# Mutations of a minibinder against a Nocardia DUF4254 domain-containing protein

Target, a DUF4254 domain-containing protein from Nocardia: MREMIVRTADYRSRPTLPGWRELSAAFRGAAGCQPGEHLVLRWAHALAHLHRTRITWPTEQTRIDSRRGELRTLIDDWVTVHIQPRQPWSRTTGYGQAVDDMAVAHVAAEIVLSAEHTADELHRAWSHVGYLATCWADLVTEAVDGQRTLPPRPLDHGLATEEPK

Starting binder: DDDDDEADEAIIESAREFMAGPDFNPYAVIEYMPYLMQRNGVTSDPEEILRRLYEGDPHNPNARRIIELLLQD

The predicted pose of the binder on its target:
Amino acid sequence: MREMIVRTADYRSRPTLPGWRELSAAFRGAAGCQPGEHLVLRWAHALAHLHRTRITWPTEQTRIDSRRGELRTLIDDWVTVHIQPRQPWSRTTGYGQAVDDMAVAHVAAEIVLSAEHTADELHRAWSHVGYLATCWADLVTEAVDGQRTLPPRPLDHGLATEEPK
Amino acid sequence: DDDDDEADEAIIESAREFMAGPDFNPYAVIEYMPYLMQRNGVTSDPEEILRRLYEGDPHNPNARRIIELLLQD
């Protein structure tokens, strides 16, 4: 007799990816500062800090870039383990790289604003931040759609592989 | 007071100029607002400022896109 009741208490629901606004708060230092917070937010906060340090201490470039690589890998691994997106490579940029690119763009835009530049420089910097936020929103949407259509089975060979487009 | 109102209106005008750019992106306006307000000493709620931007020009599709994005769950 097959089990047709799926009254599954997803009590410990799977972690979700942070949204673009949560990442922005982490880059600003308003989130990701405490040990119990979402790991991706903590790593995003650390990436923004590394980019600020790189500008202040350019002789530390090799050490800082090595740590950025570690953080990108931690984000990628976290997404693989907890989100399990159906096609994580279908985008041109991986999740860790996307967060790192957003951190770079946010720090650059902060500097433009604080250093008083032309209106064109300001517009370009914040438009780039906005573009990357759009890209992240797309990645999150794709990951959520894949997560909802794939039950947590070790033997799933992507049977929910309908071509999205 | 009237200083707060003038600062709020300057923020709204800056956002309006940003919205008029050729490659409008509502994400950019939302990302920019906290920094712009902090730089100008404005303590208002950023979402309230953006709502006032929409209310002053409700037929502007770019202002509507900003509000829709703010309401996204």

All structures and binding outcomes described here were computed rather than measured.

## Binder helices 1 and 2 along target H123 and W126

In step 1, given F18->Y + R39->I, the variant was expected to bind far more weakly than the starting design, which remained the current lead. Binder F18 had rested against target H123 and W126, while binder R39 had hydrogen-bonded to the backbone of target L113. Isoleucine cannot make that bond with its side chain, but the variant had no reliable placement from which to judge either mutation.

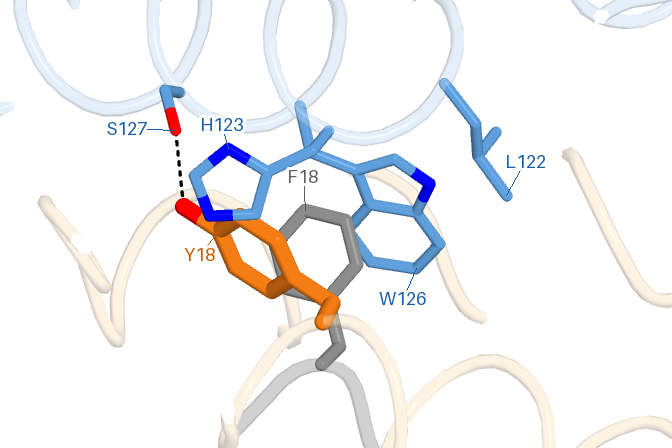
F18->Y near target L122, H123 and W126, with the old side chain gray, the new one orange and target residues blue. The close-ups each come from a single predicted structure, whose polar contacts are dashed; the text counts only contacts that most of the models share.

In step 2, predicted binding under E31->K + E47->D + L69->F was severely impaired, and no dependable complex emerged. Binder E31 had lain against target W20, W126 and V129 and hydrogen-bonded to S24. Binder E47 had formed a salt bridge with target R21, and binder L69 had made no steady contact. Reversing the charge at position 31 was a plausible but untested cause.

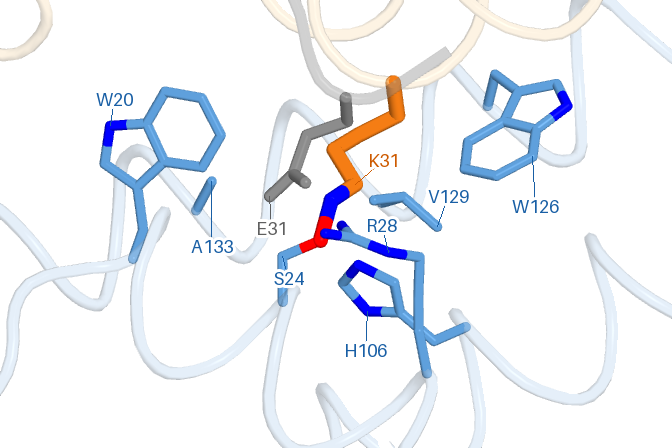
E31->K among target W20, S24, W126 and V129.

Step 3 altered the binder by F18->T + N25->Y. Its modelled grip was greatly loosened, and its position became uncertain. Threonine removed the ring that had met target H123 and W126. Tyrosine added bulk where binder N25 had hydrogen-bonded to the backbone of target G130, so it may have crowded a close approach.

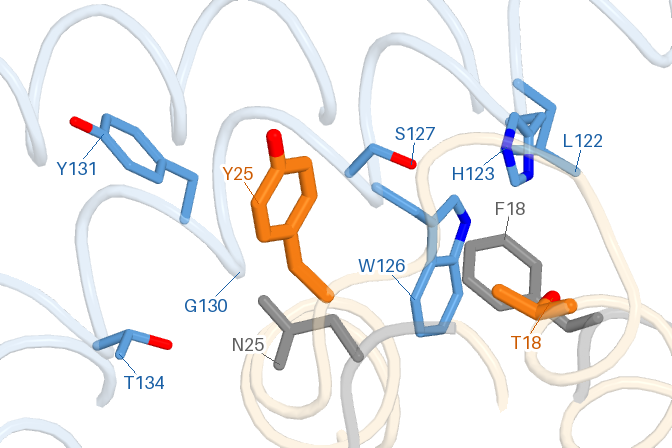
F18->T + N25->Y beside target H123, W126 and G130.

In step 4, A28->I + E31->R probably impaired computed binding heavily, and the binder could not be placed with confidence. Binder A28 had only grazed target W126, S127 and G130, perhaps leaving little room for a branched side chain. As in step 2, a long cation had also replaced binder E31.

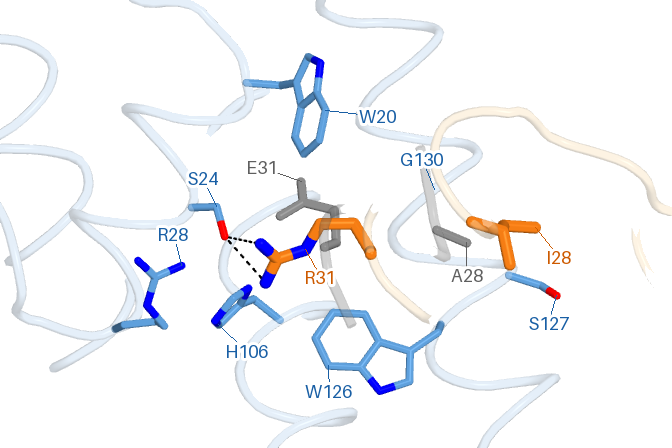
A28->I + E31->R near target W20, S24, W126 and G130.

In step 5, G21->F + Y27->H appeared to improve predicted binding, and the variant became the current lead. Binder G21 had scarcely reached target H123, whereas phenylalanine covered A119, D120 and H123. Binder H27 kept the tyrosine's contacts with target W20, G130, A133 and T134 but lost A137. The added surface at position 21 seemed the likelier benefit, although neither mutation was tried alone.

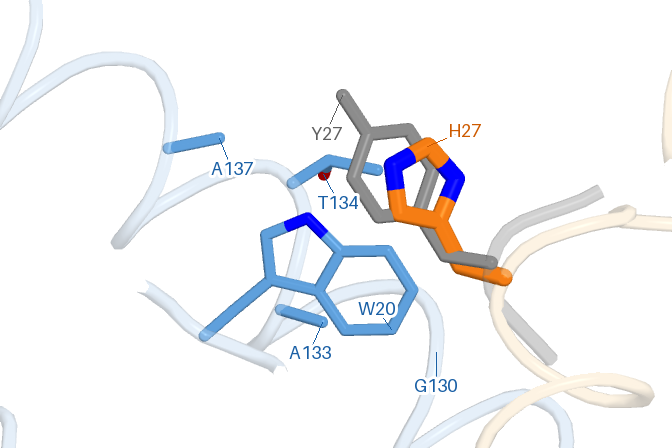
Y27->H against target W20, G130, A133, T134 and A137.

## Binder helix 2 around target E110 and L113

In step 6, the prediction for Y32->H + Y35->Q was that binding went sharply down. Binder H32 still touched target L113, L122 and W126 and added a hydrogen bond to W126. Binder Q35 retained the tyrosine's packing partners and its bond to target H106, and gained a bond to E110. Binder F21, however, lost target A119. The extra polar bonds may not have repaid the loss of broad aromatic surfaces.

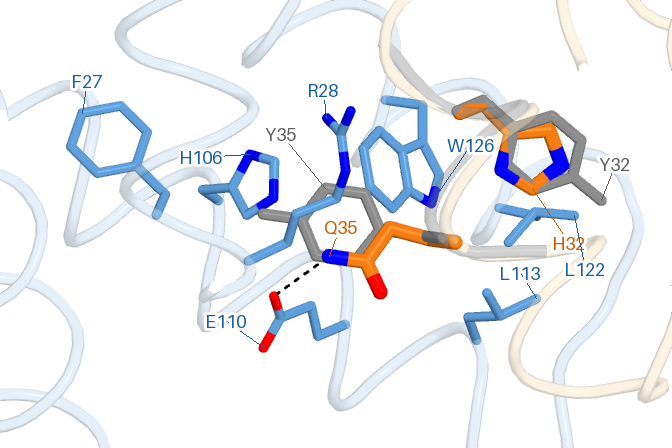
Y32->H + Y35->Q near target H106, E110, L113, L122 and W126.

Given A28->K + Y32->L + Q38->S, the variant of step 7 was expected to fall far short of the current lead, and it had no trustworthy binding position. Lysine put length and charge where binder A28 had skimmed target W126, S127 and G130. Leucine removed the ring lying on target L113, L122 and W126, and serine shortened a residue that had only brushed target R28. Their effects could not be separated.

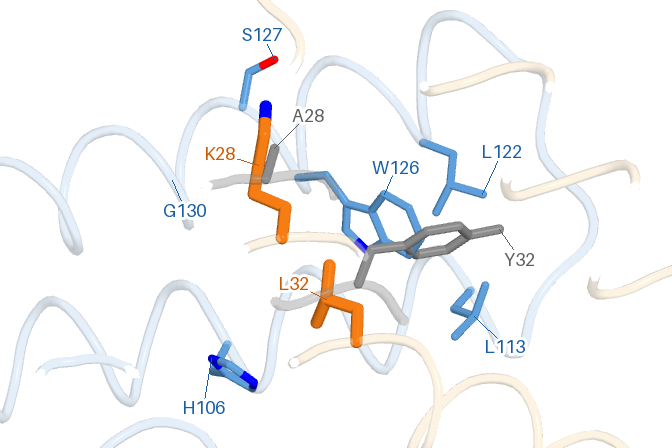
A28->K + Y32->L near target L113, L122, W126 and G130.

In step 8, computed binding under Y35->F + L36->M + R39->L was impaired. Without its hydroxyl, binder residue 35 lost the hydrogen bond to target H106, and it exchanged contact with R28 for L113. Binder M36 and L39 both lay against target L113, but residue 39 no longer reached S114. Binder Q38 gained a bond to the target R28 backbone. Gathering more hydrophobic groups around L113 apparently did not offset the losses.

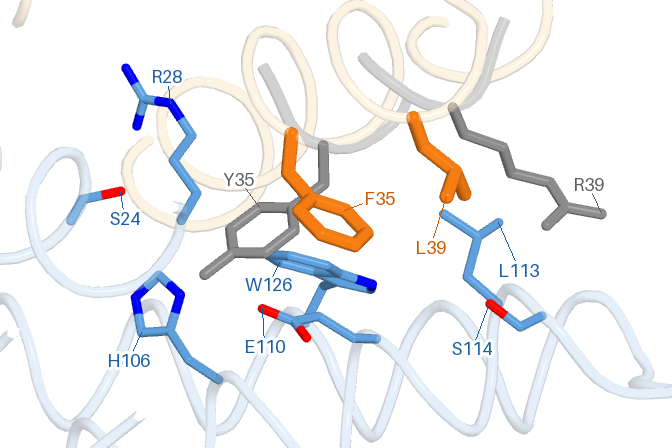
Y35->F + R39->L near target R28, H106, E110, L113 and S114.

Step 9 introduced E31->R + Y35->L. The predicted grip was much weakened, with no credible complex to inspect. Leucine lacked the ring and hydroxyl with which binder Y35 had engaged target R28, H106, E110 and W126. Every variant with a cation at binder position 31 had now fared badly, possibly through repulsion from target R21 and R28, though each carried other mutations.

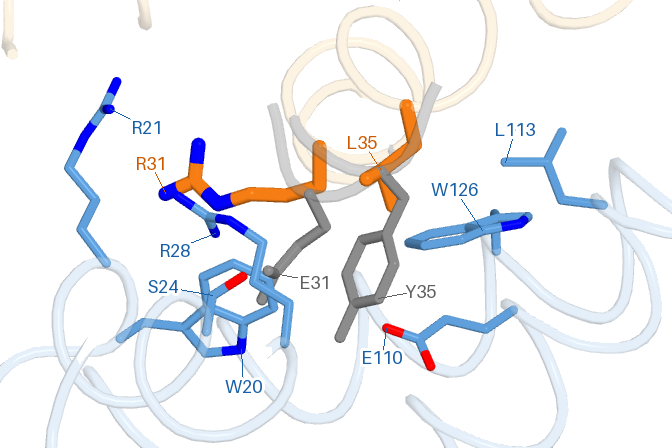
E31->R + Y35->L near target W20, R21, R28, E110 and W126.

## The binder's aromatic positions and its contact with target R21

In step 10, F18->L + E31->F + E47->Q was predicted to lower binding by a wide margin. Binder F31 spread onto target H106, G130 and A133 but could not hydrogen-bond to S24. Binder L18 kept target H123 while losing L122 and W126. The salt bridge from binder residue 47 to target R21 disappeared, as did the bond from binder Y35 to target H106. A wider footprint at one position did not rescue the design.

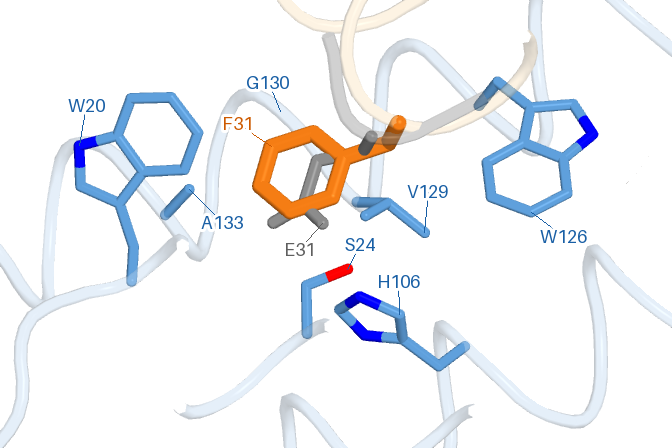
E31->F among target W20, S24, H106, W126, V129 and A133.

In step 11, F21->T + R39->M + L70->A appeared to weaken modelled binding greatly. Binder T21 reached only target H123, giving up A119 and D120, while binder M39 kept target L113 and S114. The backbone of binder A70 hydrogen-bonded to target R21, but binder E47 lost its salt bridge there. The result was consistent with a benefit from the large ring at binder position 21.

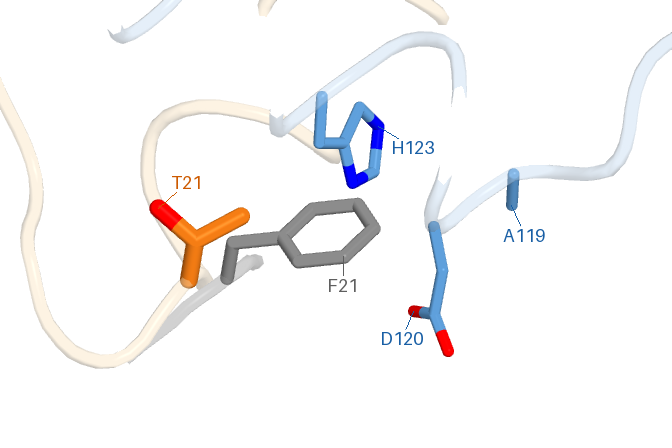
F21->T beside target A119, D120 and H123.

For Y32->W + E47->Q in step 12, the computed verdict was that binding went down. Although larger than tyrosine, binder W32 touched only target W126 and lost L113 and L122, suggesting that shape mattered more than size. The neutral binder Q47 made only glancing contact with target R21 in place of a salt bridge.

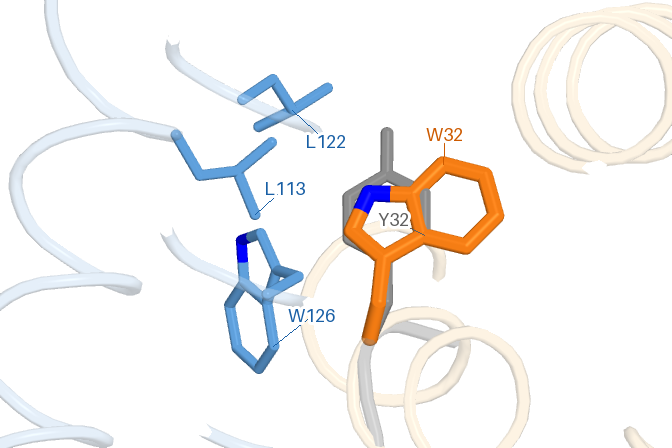
Y32->W near target L113, L122 and W126.

Given F18->V + L36->Y + Q38->F, the variant of step 13 was expected to trail the current lead by a long way, and its placement was unreliable. Valine removed the ring that had covered target L122, H123 and W126. Large rings also replaced binder L36 and Q38, which had been at the fringe of target L113 and R28, respectively. Lost packing or new crowding could have been responsible.

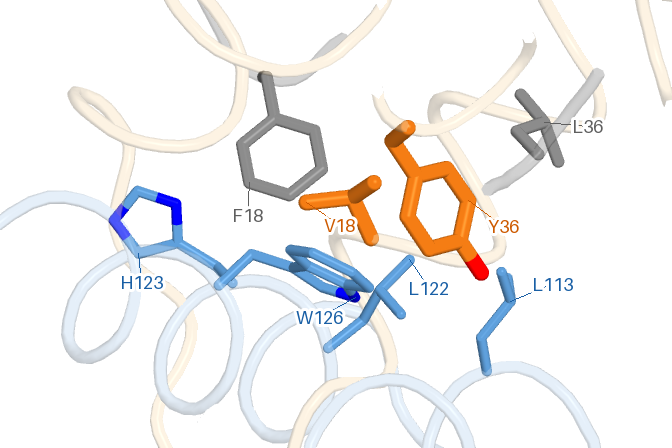
F18->V + L36->Y, with the variant laid onto the earlier design's pose, near target L113, L122, H123 and W126.

In step 14, predicted binding under H27->S + E47->Q was strongly impaired. Binder S27 kept only target G130, leaving W20, A133 and T134. The salt bridge to target R21 was again lost, and binder F18 slipped off target L122. The drop exceeded that of step 12, which shared E47->Q, suggesting that serine was too small for this patch.

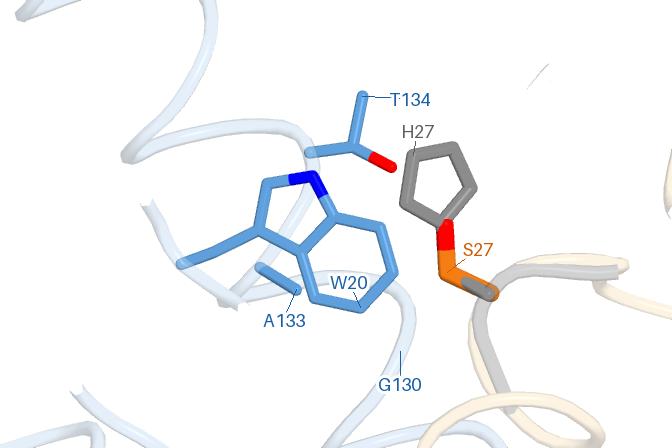
H27->S near target W20, G130, A133 and T134.

## Binder helices 2 and 4 around target W20, R21 and R28

Step 15 changed the binder by F24->L + P34->W + R39->Y. Its computed hold on the target was loosened considerably. Binder W34 lay against target R28, as the proline had. Binder Y39 lost target L113 and S114, and binder L24 lost a faint contact with target H123. New hydrogen bonds from binder H27 and Q38 formed to target T134 and R28, respectively, so the contacts did not fully explain so large a decline.

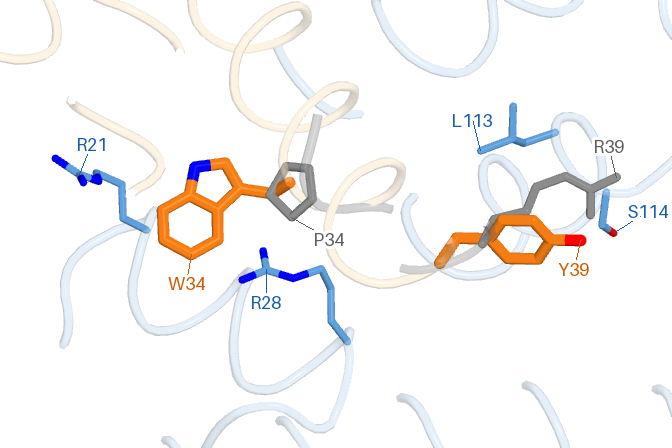
P34->W + R39->Y near target R21, R28, L113 and S114.

In step 16, E31->L + Y32->M probably made little difference to predicted binding, and the current lead was retained. Binder L31 packed against target W20, W126 and V129 without the hydrogen bond to S24, which therefore seemed dispensable. Binder M32 kept target L122 and W126, while binder L36 took up the vacated contact with L113. A gain from one mutation could have masked a loss from the other.

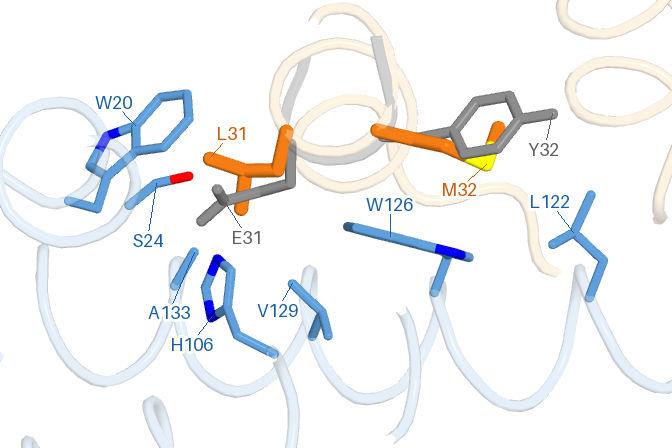
E31->L + Y32->M among target W20, S24, L122, W126 and V129.

In step 17, E31->L + P34->E + L70->Y appeared to strengthen predicted binding, and all these mutations were carried into the new current lead. Binder L31 settled against target W20, R21, S24 and V129. Binder E34 exchanged the proline's contact with target R28 for a salt bridge to R21, as binder E47 lost its own. Binder Y70 packed on target R21 and hydrogen-bonded to it, where leucine had hardly reached. Binder Q38 gained bonds to target R28, and binder Y35 gained target L113 while losing its bond to H106. Surrounding R21 with charge and packing plausibly helped, but no mutation was isolated.

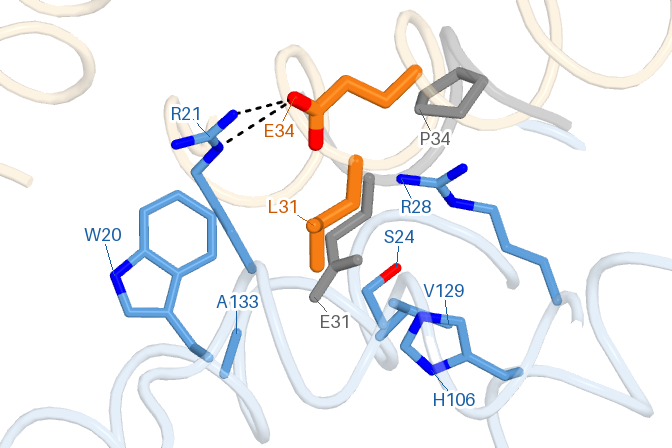
E31->L + P34->E near target W20, R21, S24, R28 and V129.

In step 18, the forecast for F18->H + F21->L + Y32->V was that binding went down. Binder H18 only skimmed target L122, H123 and W126. Binder L21 lost target A119 and D120, and binder V32 lost target L113 and L122. Each smaller side chain covered less of the target, which probably accounted for the decline.

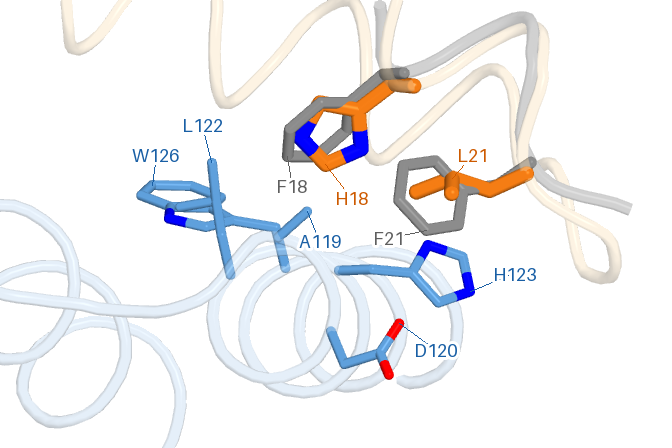
F18->H + F21->L beside target A119, D120, L122, H123 and W126.

Given I30->L + L31->Q + L69->R, the variant of step 19 was expected to fall short of the current lead. Binder Q31 restored the hydrogen bond to target S24, but both it and binder L30 lost contact with target R21, and binder Y70 lost its bond there. Binder R69 only grazed target W20, against which leucine had packed. Weaker enclosure of W20 and R21 was a likely explanation.

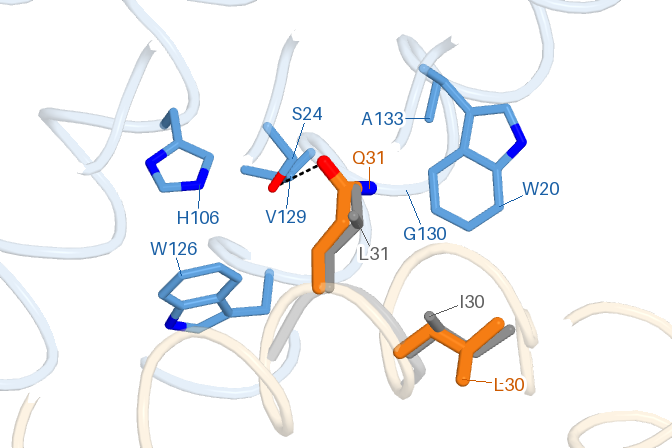
I30->L + L31->Q near target W20, S24, W126 and V129.

## The whole interface

The best design came from step 17 and carried G21->F + Y27->H + E31->L + P34->E + L70->Y. It was predicted to bind far better than the starting design, with a confidently modelled interface.

Final binder: DDDDDEADEAIIESAREFMAFPDFNPHAVILYMEYLMQRNGVTSDPEEILRRLYEGDPHNPNARRIIELYLQD

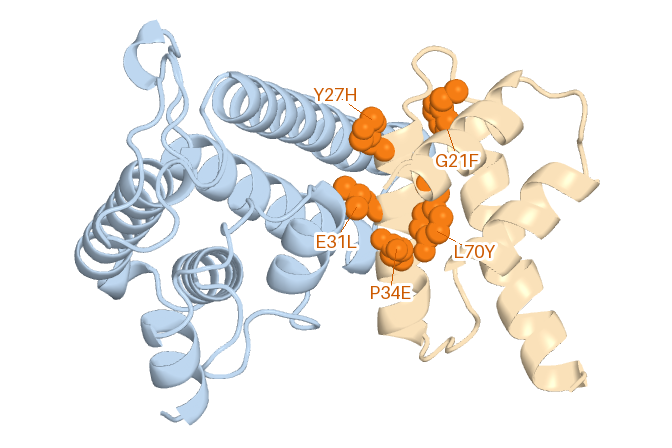
The final complex, with the target pale blue, the binder pale orange and side chains that differ from the start shown as orange spheres.

Because mutations were always combined, preferences at single positions remained inferences. The predictions favored aromatic cover of the target surface from A119 to W126, supplied by binder F18, F21 and Y32, with methionine a possible alternative at 32. They also favored binder Y35 across target R28, E110, L113 and W126, and a ring such as histidine at binder position 27 over target W20, G130, A133 and T134.

Around target W20 and R21, the favored arrangement was aliphatic packing by binder I30, L31 and L69, with an acid at 34 and a tyrosine at 70 engaging the arginine. Binder D73 added a further salt bridge to it. Binder N25 against target G130, Q38 bonded to target R28 and R39 against target L113 completed the interface.

The predictions disfavored variants with a cation or phenylalanine at binder position 31, added bulk at 25 or 28, any tested replacement of F18, Y35 or R39, or small side chains at 21 and 27. Extra hydrogen bonds did not appear to compensate for lost packing.